The target is an aldehyde-activating protein from Hyphomonadaceae.

Target sequence: MAKGQCLCGALSFEVEGDPLWSAICHCESCRRATSSPFTAFVGFSRDSVRWTGDTPASYAHSEKAERLFCKKCGSQIAYMSNSRTDQIDLYTASFEDPNAFAPTKTAFREEALSFIHAIPNLPDWN

Starting antibody Fv: VH: EVQLVQSGAEVKKPGESLKISCKGSGYGLGRLRIGWVRQMPGKGLEWMGLILLGNSNKEYSPSFQGQVTISADKSITTAYLQWSSLKASDTAMYYCARLETPDEPPTISWGQGTLVTVSS VL: DIVMTQTPLSSPVTLGQPASISCRSSQSLVAPFPGNRLSWLQQRPGQPPRLLIYEISFRFSGVPDRFSGSGAGTDFTLKISRVEAEDVGVYYCMQSFNIHYTFGGGTKVEIK

Co-folded model of the target and the binder:
Amino acid sequence: MAKGQCLCGALSFEVEGDPLWSAICHCESCRRATSSPFTAFVGFSRDSVRWTGDTPASYAHSEKAERLFCKKCGSQIAYMSNSRTDQIDLYTASFEDPNAFAPTKTAFREEALSFIHAIPNLPDWN
Amino acid sequence: EVQLVQSGAEVKKPGESLKISCKGSGYGLGRLRIGWVRQMPGKGLEWMGLILLGNSNKEYSPSFQGQVTISADKSITTAYLQWSSLKASDTAMYYCARLETPDEPPTISWGQGTLVTVSS
Amino acid sequence: DIVMTQTPLSSPVTLGQPASISCRSSQSLVAPFPGNRLSWLQQRPGQPPRLLIYEISFRFSGVPDRFSGSGAGTDFTLKISRVEAEDVGVYYCMQSFNIHYTFGGGTKVEIK
């Protein structure tokens, strides 16, 4: 059983069982939704997730998908596609231990920002 | 909704160069994914490659790598397909298509086609 | 590249009767993320292609419910429950599982 939460802690969740997959997503929509250069998701059965605090708010950009977030602090928590109705995609960074869910695949690599490749070699600020 | 308008039909001779265009208009043009598809007379559809107008990243089908050049002009939201030296076997209908995005309803919009005829 | 094998090459059908088109891929197109990247296109005579079905079984907006898609793994099927005159044309399966998209060879549906 793994746990996660939003920034403020008002929205939290527990997950049972093994993840279905773990991946990096480079798509432009995910970058805009999180204001991040890329995202990481862990896929679970929808029946595996239990909300243990506030229930998430929902934004439906289109008929195809909705994005779940904390109404209080705005943290993006999950993505749900209408074409993958048995799954919920939880943002890896929302887990208590995100390193337990290291990505093994990428999606939409052709949309990746070019500077992603430079990250390991960027000098530290201090 | 994105609409795709292609340049007009072309009649060329072998050895000549050619550049045909696919201009997008409508909402959401900055992240447009454009694919090019060839259809030889009486034949099926063949994928040639794609370009992302936002960053000009492109990929070619192995069959078309080195045979054509795909490019874009982001300032006028236009993708191009170009030959440096046409062959008679390049005679075909060429379509551009807007490709599905991961998070939006699939809106595969197709251009009307550009007929290219190469004959001596 | 993923090879898409489409059968039959031609499907003459009596008006109002069903039609079934098969597509087989050289590798599985089923992925839990980002989704099942198999589509069906229709090309009416003299027109550009248009999207009918995406992600194996989901009808695109405006597509009549007589069109349905099914399949798993490497085997996919497009069905037209009752063929109408406007359904005449060539149908293609298309994979977008990877960046190198490929099409089936096409199936011509015509009224006999």

All structures and outcomes here are computed predictions, and none has been tested in the lab.

The first mutant combines VH G30T and VH P102F (numbering is sequential along each chain). VH G30 makes no lasting contact, while VH P102, in CDR-H3, rests against target C27 and F108. The pair leaves the antibody a stronger predicted binder, and this mutant becomes the current lead.

The phenylalanine keeps proline's partners and also reaches target C30 and Y79, while its backbone hydrogen-bonds to K64 and Y79. VH T30 makes no steady contact, so better filling of a hydrophobic pocket is the likely explanation, though neither mutation is tested alone.

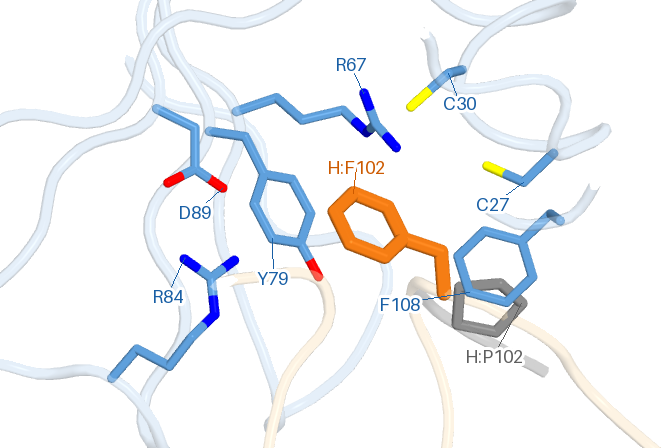
VH P102F among target C27, C30, Y79 and F108, with the old side chain gray, the new one orange and target residues blue. Dashes in these pictures mark polar contacts in a single prediction; a bond that most other predictions lack is treated as absent in the text.

Next come VH R31K and VH E104Y. The arginine forms a salt bridge with target E28 but sits near the positive R32, and the glutamate only grazes target H61, S62 and K64. By the model's reckoning, this mutant is a weaker binder than the current lead.

Lysine touches target E28 without the salt bridge, and tyrosine finds no steady partner. VH F102 and VH D103 also lose backbone hydrogen bonds to target K64 and S62. Either mutation could be responsible.

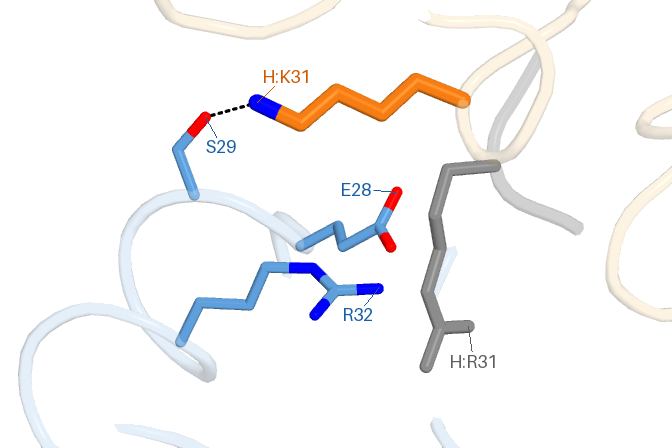
VH R31K beside target E28, S29 and R32.

VH R31G removes that same salt-bridging side chain, and comes with VL V30L at a position with no stable target contact. This mutant should bind more tightly than the current lead, and both mutations carry forward.

Glycine hydrogen-bonds to target E28 through its backbone, and VH F102 gains contact with target F41. VL L30 stays off the target. Holding E28 without a positive charge near target R32 may be the advantage.

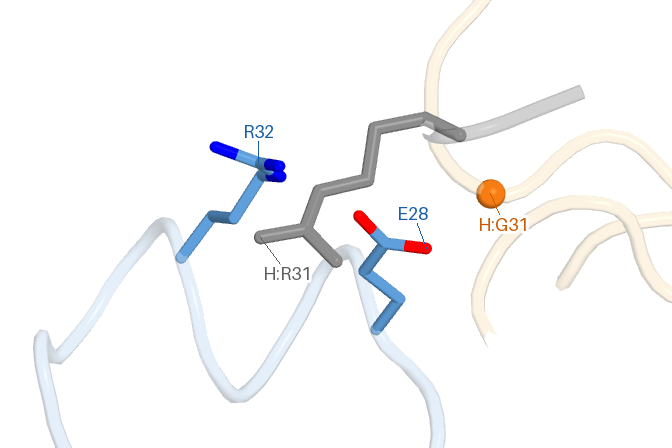
VH R31G with target E28 and R32.

Now consider VH L52R with VH F102W. The leucine lies against target E110 and E111, and the phenylalanine occupies the pocket of cysteines and aromatic rings. Predicted binding is diminished, so the lead stands.

Tryptophan additionally reaches target C25 but loses the backbone hydrogen bond to Y79. Arginine abandons leucine's partners for a salt bridge with target E28, while the bonds from VH G31 to E28 and from VH R33 to target E110 disappear. The new contacts seem to displace more useful ones.

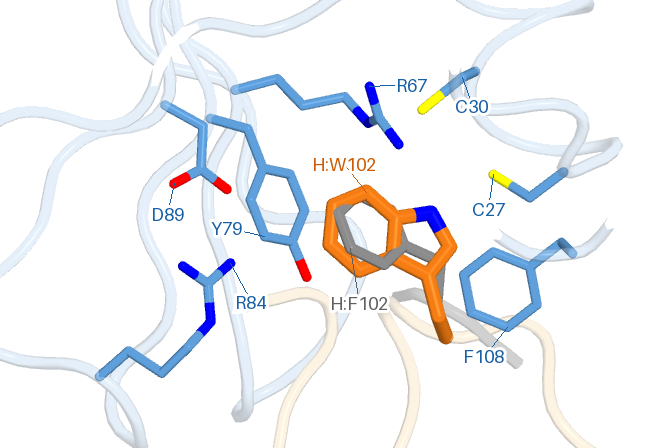
VH F102W among target C27, C30, Y79 and F108.

The next mutant carries VH G31R and VH D103L. The glycine's backbone bonds to target E28. The aspartate forms a salt bridge with target R67 and hydrogen-bonds to S29 and, through its backbone, S62. These mutations leave the antibody a weaker binder in the model.

Leucine trades those polar links for contact with target C27, C30 and Y79. Arginine regains its salt bridge, but also its closeness to target R32. Lost polar bonds and charge repulsion may both contribute.

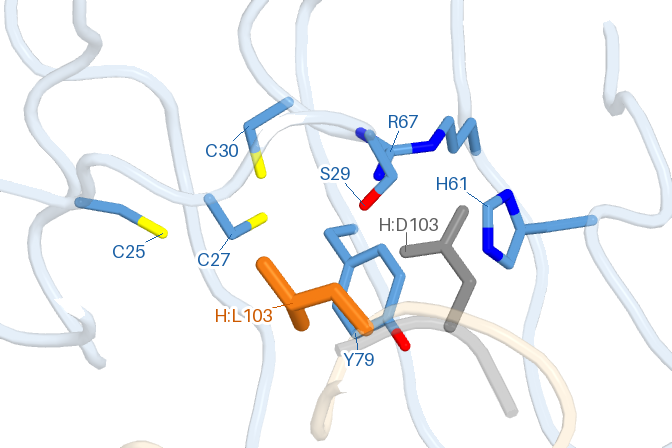
VH D103L near target C27, S29, C30, R67 and Y79.

VL P34L alters a CDR-L1 proline that nestles against target A107 and F108 and makes a backbone hydrogen bond to R84. The model rates this mutant a weaker binder than the current lead.

Leucine keeps target F108 but loses A107, and its backbone bonds to S83 instead. Nearby, VL P32 loses its bond to target Q87. Proline's rigid ring probably holds the loop in a shape that suits this surface.

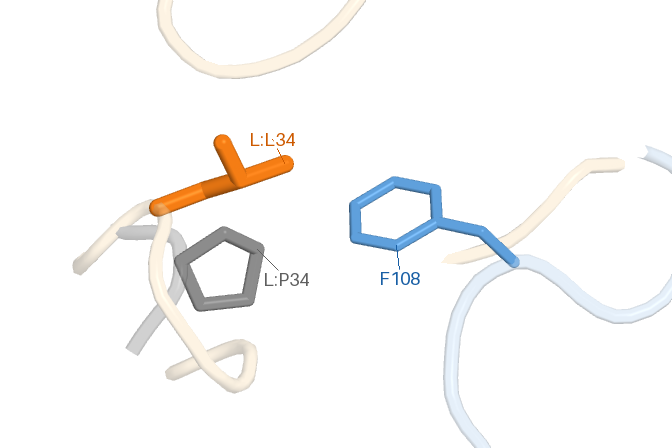
VL P34L beside target F108, with the old binder laid onto the new pose.

VH N57S and VH D103K change an asparagine that hydrogen-bonds to the backbone of target E110 and the aspartate paired with target R67. This mutant is expected to bind far less tightly than the current lead.

Serine only brushes target E110, lysine hardly reaches target H61, and VL E55 loses its salt bridge with target K64. Reversing the charge next to R67 is a plausible main cause, although the serine's share cannot be separated out.

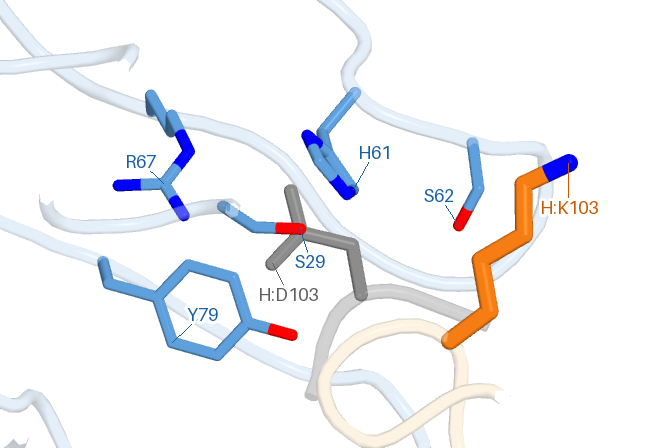
VH D103K with target S29, H61, S62 and R67.

Here the mutations are VH L52V and VH P106G. The leucine touches target E110 and E111, while the proline has no regular partner on the target. Computed binding is enhanced, making this mutant the current lead.

Valine keeps both glutamates, and VH R33 now also leans on E111. Target K64 exchanges its salt bridge with VL E55 for a hydrogen bond with VL Y54. Valine may give VH R33 more room, or the glycine, itself out of contact, may let CDR-H3 settle differently.

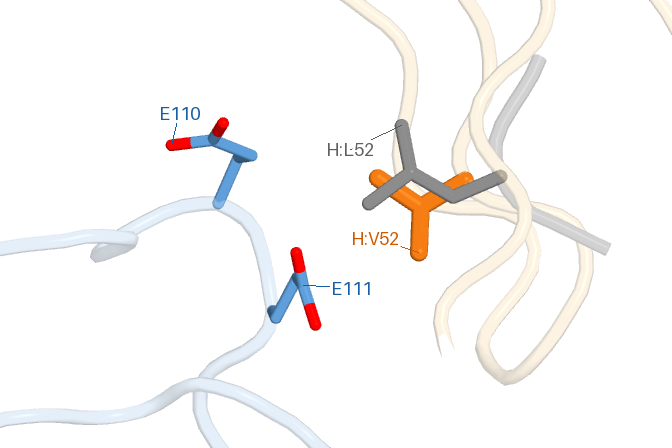
VH L52V facing target E110 and E111.

VL P32L replaces a proline that sits against target W21 and hydrogen-bonds through its backbone to Q87. It leaves the antibody about as good a predicted binder, and is not kept.

Leucine preserves both interactions, though VL P34 slips away from target A107. Neither interaction at VL position 32 appears to need proline.

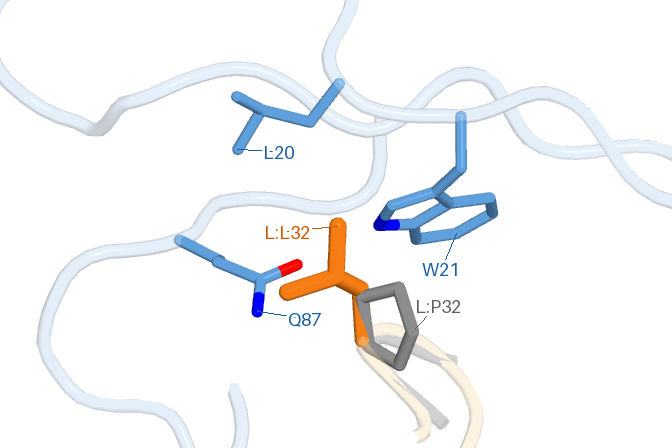
VL P32L near target L20, W21 and Q87.

VH G31K arrives with VL I99M. The glycine has its backbone bond to target E28, and the isoleucine touches target E110. By the model's estimate, this mutant is a weaker binder than the current lead.

Methionine retains the E110 contact, whereas lysine touches E28 without the hydrogen bond. VL Y54 also loses its bond to target K64. A long, positive side chain may again be unwelcome near target R32, though the methionine could contribute.

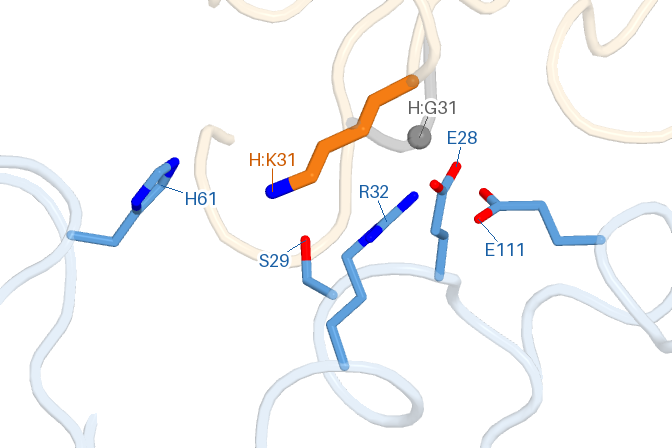
VH G31K with target E28, S29 and R32.

VL P32M returns to the proline that meets target W21 and Q87. In the model, this mutant should bind about as well as the current lead, which stays in place.

Methionine keeps both contacts and extends to target L20. That addition brings no clear benefit, suggesting a position that tolerates several nonpolar side chains.

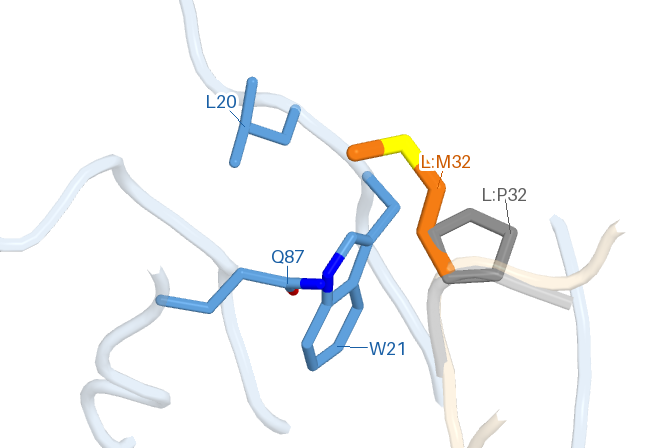
VL P32M near target L20, W21 and Q87.

Here VH V52R is examined alone, replacing the valine that lies against target E110 and E111. Predicted binding is diminished.

Arginine looks like a natural match for glutamates, and it touches both and hydrogen-bonds to the E110 backbone. Yet it forms no salt bridge, VH R33 loses close contact with target F108 and E110, and VH G31 loses its bond to target E28. VH R33 already serves this acidic patch, and another arginine probably crowds or repels it.

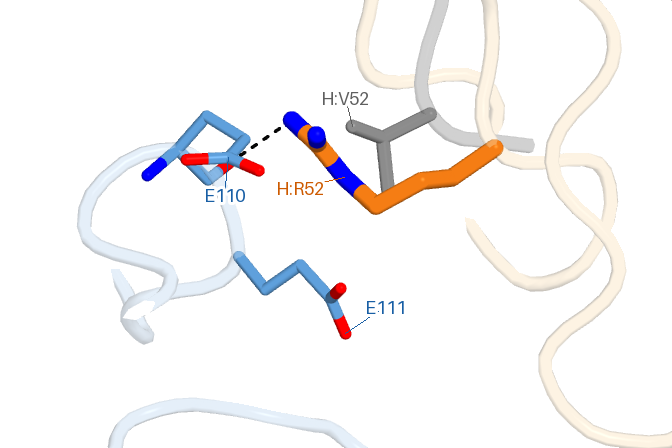
VH V52R facing target E110 and E111.

VH N57Y and VL F60M replace the asparagine bonded to the backbone of target E110 and a phenylalanine with no steady contact. They leave predicted binding about the same, and neither carries forward.

Tyrosine rests against target E110, and methionine just skims target K64. Surface contact may make up for the asparagine's lost hydrogen bond.

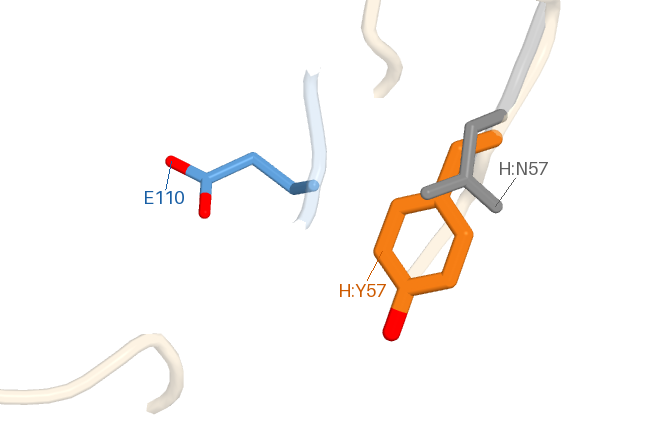
VH N57Y beside target E110.

VH T101Q changes a CDR-H3 threonine that makes only glancing contact with target F108. By the model's reckoning, this mutant is a stronger binder than the current lead, and it takes over.

Glutamine has no steady contact with the target, so direct contacts do not explain the gain.

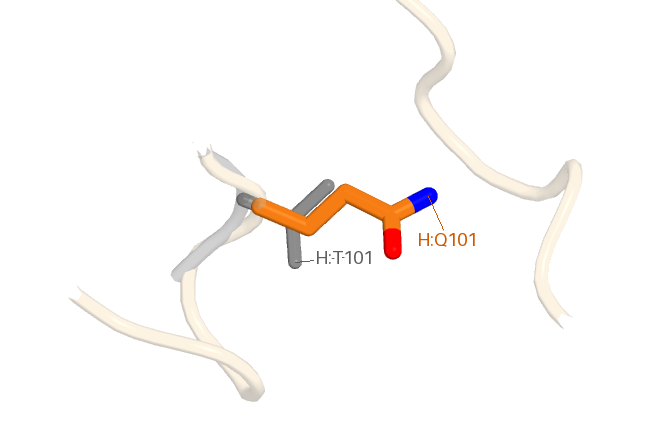
VH T101Q, with no target residue close enough to be drawn.

That mutant is the best design overall. It carries G30T, R31G, L52V, T101Q, P102F and P106G in VH, plus V30L in VL. It is predicted to bind far better than the starting antibody, with a confidently modelled interface.

Final sequence: VH: EVQLVQSGAEVKKPGESLKISCKGSGYGLTGLRIGWVRQMPGKGLEWMGLIVLGNSNKEYSPSFQGQVTISADKSITTAYLQWSSLKASDTAMYYCARLEQFDEPGTISWGQGTLVTVSS VL: DIVMTQTPLSSPVTLGQPASISCRSSQSLLAPFPGNRLSWLQQRPGQPPRLLIYEISFRFSGVPDRFSGSGAGTDFTLKISRVEAEDVGVYYCMQSFNIHYTFGGGTKVEIK

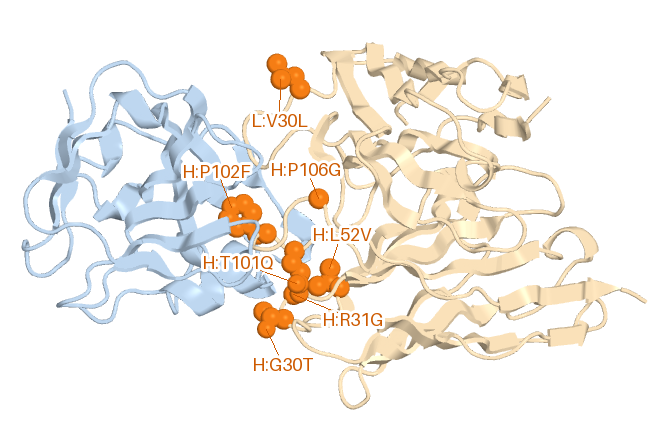
The final complex, with the target pale blue, the binder pale orange and side chains that differ from the start as orange spheres.

For this target, the predictions favor phenylalanine at VH 102, filling the pocket of target C27, C30, F41, Y79 and F108, next to aspartate at VH 103, paired with target R67. They favor glycine at VH 31 for a backbone bond to target E28. At target E110 and E111, they favor salt bridges from VH R33 alongside a compact nonpolar residue at VH 52. Glutamine is preferred to threonine at VH 101, for unclear reasons.

On the light chain, VL F33, never mutated, spreads its ring over a patch including target W21, F41 and A107. Proline is favored at VL 34, while VL 32 accepts proline, leucine or methionine.

The clearest things to avoid are arginine at VH 52 and leucine at VL 34, each tested alone. Paired mutations also argue, less firmly, against positive side chains at VH 31, tryptophan at VH 102, and leucine or especially lysine at VH 103.